Target, urease accessory protein UreE from Vibrio parahaemolyticus: MIRFTQVINSEGRDNFTDRENCLIVCLTMDERTKSRLKVCLNNGDEAGLFLPRGTVLKEGDLLQAETGEIALVEAAEEVVSTAFTDDLLLLAKACYHLGNRHVPLQVELGWCRYLHDHVLDDMVKGLGLGVRVERAKYQPEPGAYGGSISGASHGHHHH

Starting design, a 92-residue minibinder: GPGNFLIIQIKEIGEGKWRISLALQTSKGEAEENRRLLEIAYDTLKAFYDKNKDKMSEKDRKKIEKVLSALEEALKNPDQPALIVANLYVSV

The site on UreE combined a hydrophobic strand surface (Ile8, Leu62 and Ile70) with loops bearing Arg13, Asp18 and Cys22. Binder Phe5, Ala23 and Val85 covered the hydrophobic surface, binder Asn87 paired its backbone with that of target Asn21, and binder Arg19 and Lys66 formed salt bridges with target Glu69 and Asp18, respectively. None of these binders was made or assayed; all structures and binding effects are predictions.

## Variant 1

L83F and A86F, both in binder strand 3, were favored by the calculation. Leu83 had only grazed the target, whereas Phe83 packed against target Gly12, Arg13, Leu62 and Leu72 and paired its backbone with target Phe16. Position 86 stayed peripheral. Better filling of the space between the target's loop and strands probably explained the gain, although neither edit was tried alone. This variant became the template, the design on which further edits were made.

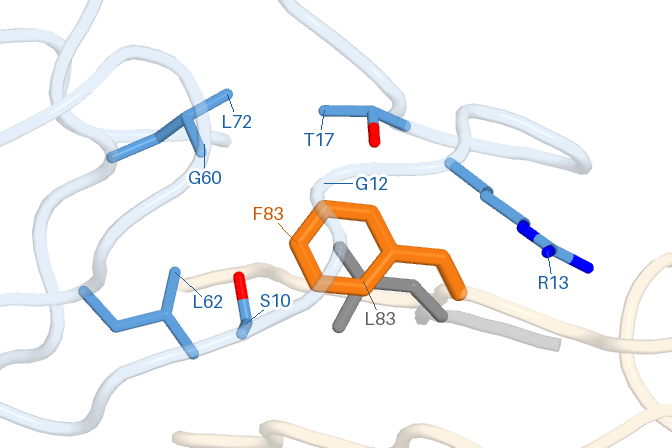
L83F, with the old side chain gray, the new one orange, and target residues including Gly12, Arg13, Leu62 and Leu72 blue. Only one of the repeated predictions is pictured each time, with dashes for its possible hydrogen bonds; the text counts only contacts that most of the models share.

## Variant 2

R19Q and S21N, in strand 2, brought a predicted gain and were carried forward. Gln19 kept the hydrogen bond to the backbone of target Thr67 but gave up the salt bridge to Glu69. Binder Asn21 rested against target Gly68, which serine had scarcely reached. In strand 1, binder Gln9 and Lys11 gained hydrogen bonds to target Gln64 and Thr67, so a better-seated sheet may have outweighed the lost charge pair.

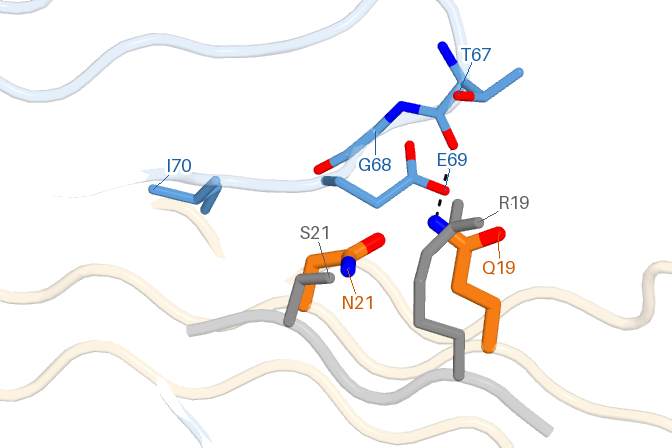
R19Q and S21N beside target Thr67, Gly68, Glu69 and Ile70.

## Variant 3

N21S and A70G left predicted binding about the same, and the template stood. The restored serine hydrogen-bonded to the backbone of target Gly68 and touched Ile70, while binder position 70, in helix 2, had no lasting contact either way. This hinted that R19Q had mattered more in variant 2.

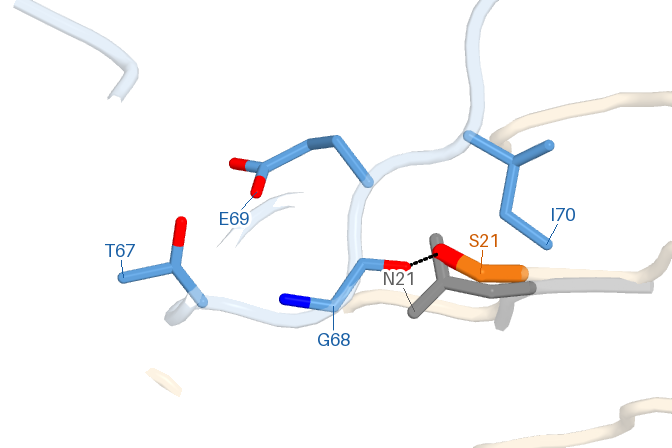
N21S near target Gly68 and Ile70.

## Variant 4

The calculation strongly disfavored A23Y, Q25Y and V85F, and the template was kept. No reliable bound arrangement emerged. Binder Ala23 and Val85 had both sat against target Ile70, and binder Gln25 had hydrogen-bonded to the backbone of target Glu11. Aromatic rings plausibly overcrowded this surface, but no single edit could be blamed.

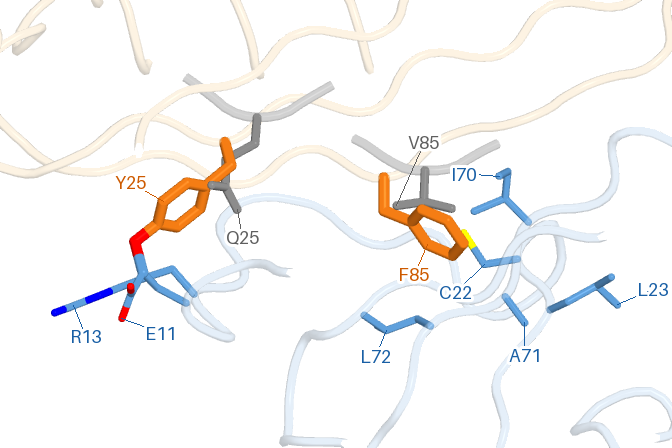
V85F and Q25Y among target Glu11, Arg13, Cys22 and Ile70.

## Variant 5

N21R with Y89K produced a large predicted loss and was discarded. Binder Arg21 gained a salt bridge to target Glu69, but Lys89, in strand 3, lost the hydrogen bond and packing that tyrosine had made with that glutamate. Binder Ile7 also left target Ile8. Added positive charge apparently could not replace these contacts.

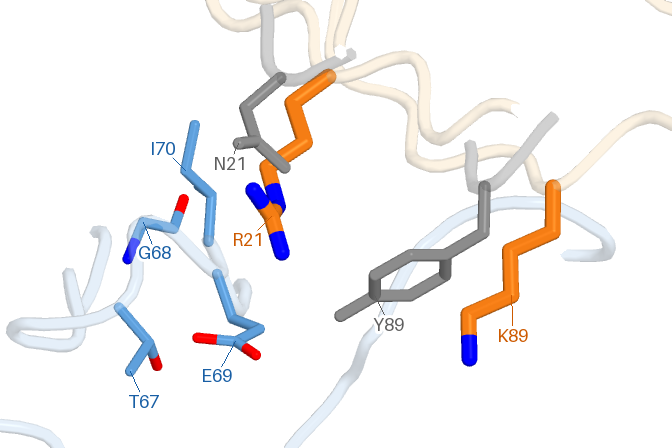
N21R and Y89K around target Gly68 and Glu69.

## Variant 6

E15K and A70G were neutral in the calculation and were not adopted. Binder loop position 15 made no stable contact with either charge, and Gly70 only brushed target Thr17. The hydrogen bond from binder Gln9 to target Gln64 disappeared, suggesting that it was dispensable or offset by new contacts.

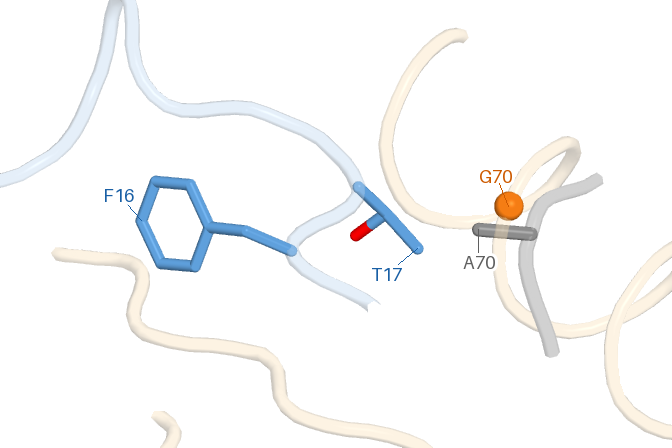
A70G near target Phe16 and Thr17.

## Variant 7

V85I and N87Q, in strand 3, were predicted to weaken binding, so the template stayed. Ile85 reached target Thr17 but lost valine's packing on target Ile70. Gln87 retained the backbone pairing with target Asn21 but lost the hydrogen bond to the backbone of Ile70. Each side chain grew by just one carbon, which suggested a closely fitted region.

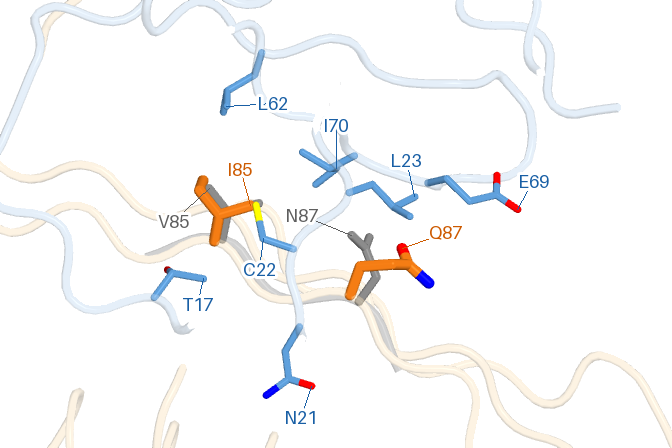
V85I and N87Q with target Thr17, Asn21, Cys22 and Ile70.

## Variant 8

A large predicted loss followed N21Y and N87W, and both were dropped. The binder could no longer be placed with confidence. Its two asparagines had lain against target Gly68 and the backbone of Ile70, where there was probably too little room for one or both rings.

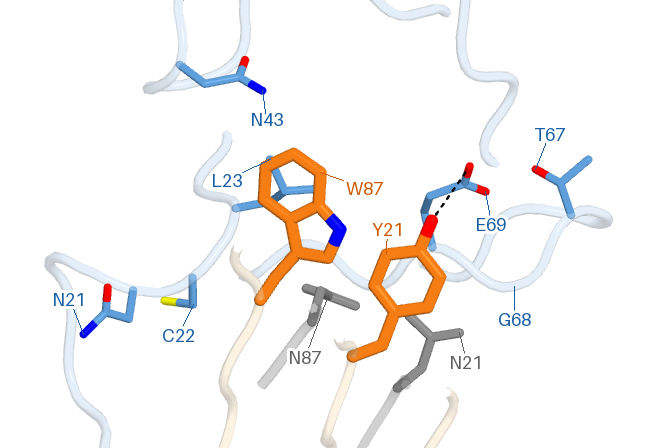
N87W and N21Y near target Asn21, Leu23, Gly68 and Glu69.

## Variant 9

F83T and N87I were heavily disfavored by the calculation and set aside. Without a dependable complex, only the old contacts offered clues. Threonine was likely too small to span target Gly12, Arg13, Leu62 and Leu72 as binder Phe83 had, and isoleucine lacked the amide with which binder Asn87 had bonded to the backbone of target Ile70.

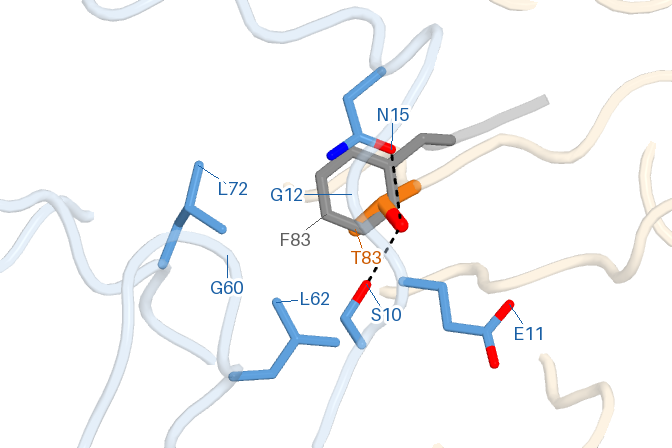
F83T among target Gly12, Leu62 and Leu72.

## Variant 10

Q19M and F86Y made little predicted difference, leaving the template unchanged. Met19 exchanged the hydrogen bond to target Thr67 for packing on Gly68 and Glu69. Binder Tyr86 kept phenylalanine's contact with target Asn21 and added Phe16 and Asp18. The extra packing may have balanced the lost hydrogen bonding.

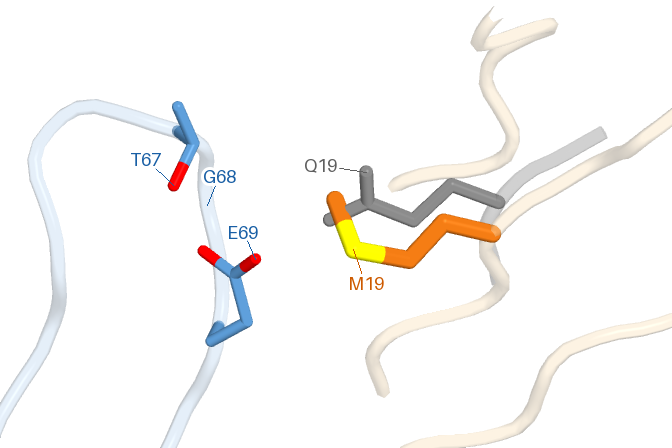
Q19M beside target Thr67, Gly68 and Glu69.

## Variant 11

The calculation was indifferent to P2K and I84M, and the pair was not retained. Binder loop position 2 had no persistent contact before or after, while position 84 merely went from skimming target Phe16 to skimming Thr17.

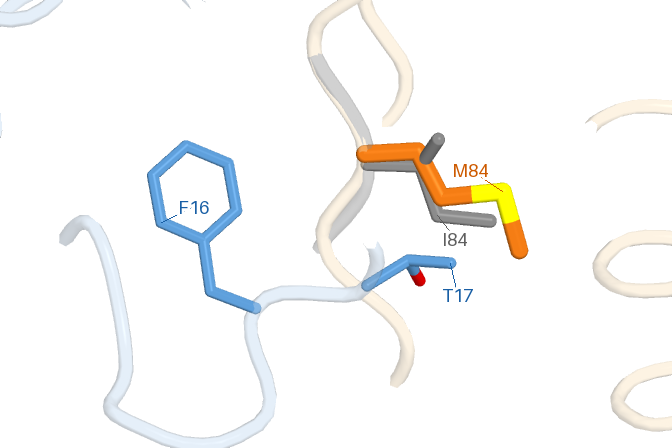
I84M near target Phe16 and Thr17.

## Variant 12

L22V and P81W gave a predicted loss and were rejected. Binder position 22, in strand 2, stayed at the fringe of target Ile70. In a binder loop, Trp81 gained a hydrogen bond to target Glu11 but lost proline's backbone bond to Asn15. Binder Ile7 again left target Ile8, so accommodating the indole may have disturbed packing farther away.

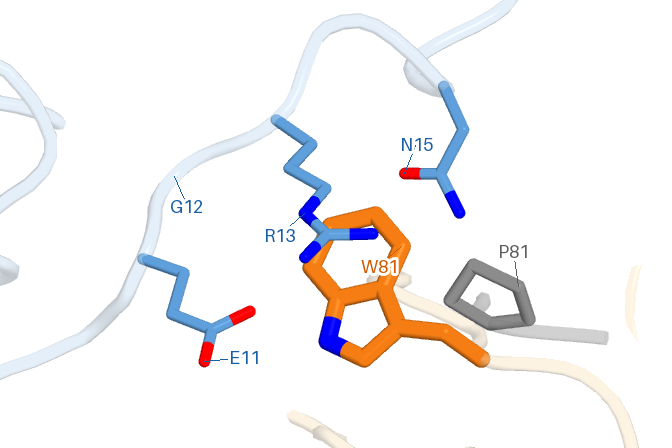
P81W with target Glu11, Arg13 and Asn15.

## Variant 13

With K11T, T26D and K66R, predicted binding held steady, as did the template. Binder Thr11 lost lysine's hydrogen bond to target Thr67. Binder Asp26 kept a backbone hydrogen bond to target Arg13, which needed no particular side chain, and Arg66, in helix 2, preserved the salt bridge to target Asp18.

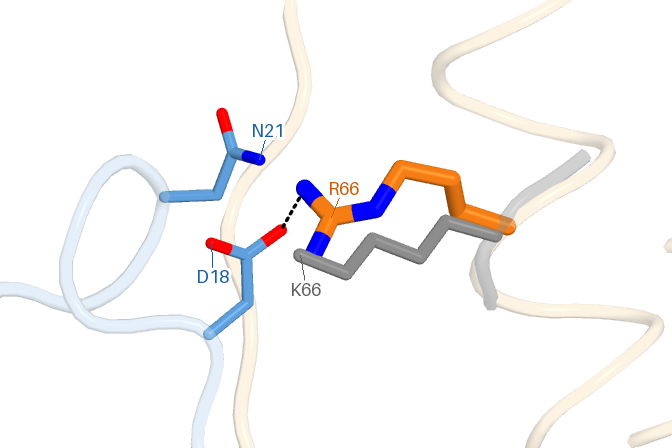
K66R beside target Asp18 and Asn21.

## Variant 14

A31V, A74Y and I84M were predicted to strengthen binding slightly, and all entered the template. Tyr74, in helix 2, just reached target Asn15, which alanine had not, while Val31, in helix 1, and Met84 made no sustained contact. Elsewhere, binder Gln25 gained a hydrogen bond to target Ser10 and binder Thr26 lost its bond to Arg13. The contacts did not clearly explain the small gain.

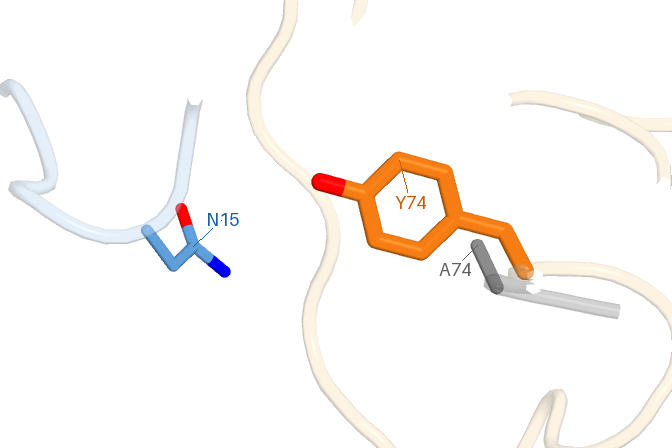
A74Y near target Asn15.

## Variant 15

K11H and Q19Y were predicted to weaken binding greatly and were not kept. Both positions lost their hydrogen bonds to the backbone of target Thr67, and binder Ile7 came away from target Ile8 and Ile70. Losing either bond had been tolerated in variants 10 and 13, so the cause may have been their joint loss or the bulk of the rings.

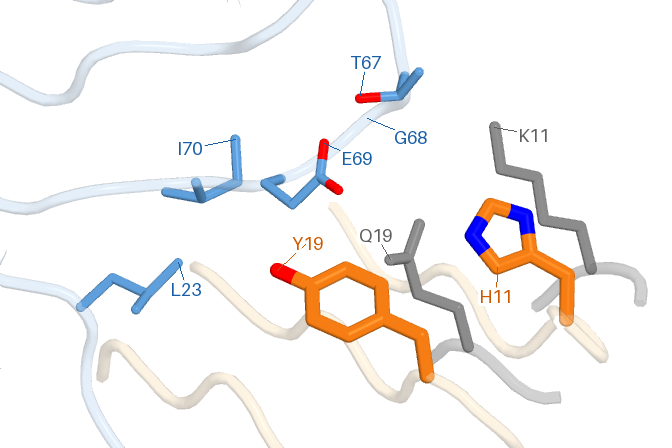
Q19Y and K11H around target Thr67, Glu69 and Ile70.

## Variant 16

F83M and F86D caused a large predicted loss, and the template remained. No trustworthy binding mode was found. Flexible methionine may have been a poor substitute for the ring against target Gly12, Arg13 and Phe16, and binder Asp86 may have repelled target Asp18, on which Phe86 had packed.

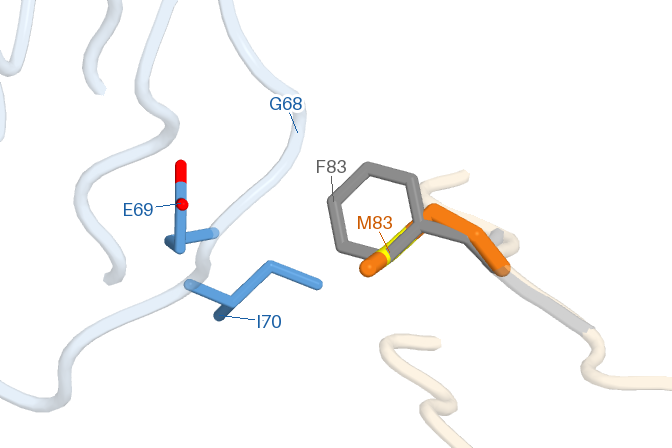
F83M, with the old binder laid onto the new pose and target Gly68, Glu69 and Ile70 drawn.

## The resulting design

The best design was variant 14: GPGNFLIIQIKEIGEGKWQINLALQTSKGEVEENRRLLEIAYDTLKAFYDKNKDKMSEKDRKKIEKVLSALEEYLKNPDQPAFMVFNLYVSV

It carried R19Q, S21N, A31V, A74Y, L83F, I84M and A86F. The calculation favored it by a wide margin over the start and modelled its interface with confidence.

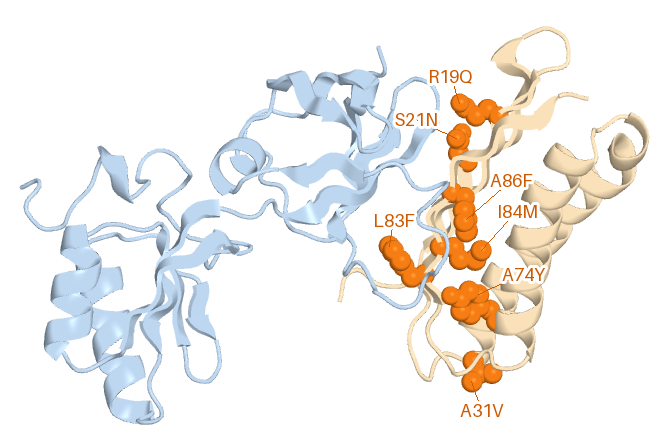
The final complex, with the target pale blue, the binder pale orange and side chains that differ from the start as orange spheres.

The predictions favored a binder that covered target Ile8, Leu62 and Ile70 with hydrophobic Phe5, Ile7, Ala23 and Val85, the last two kept compact. They favored phenylalanine at binder position 83, against the target loop around Arg13, and accepted phenylalanine or tyrosine at 86. Around this core, the preferred polar residues bonded to the target's backbone: binder Lys11 and Gln19 to Thr67, Gln25 to Glu11, and Asn87 to Asn21 and Ile70. Serine or asparagine suited binder position 21, and lysine or arginine at 66 paired with target Asp18.

The predictions disfavored combinations that enlarged binder positions 21, 23, 25, 81, 85 or 87, removed the rings at 83, 86 or 89, or put rings at both 11 and 19. Because these edits came in groups, each individual warning remained an inference. Separation of binder Ile7 from target Ile8 recurred among the predicted losses, even where the new side chains had gained contacts of their own.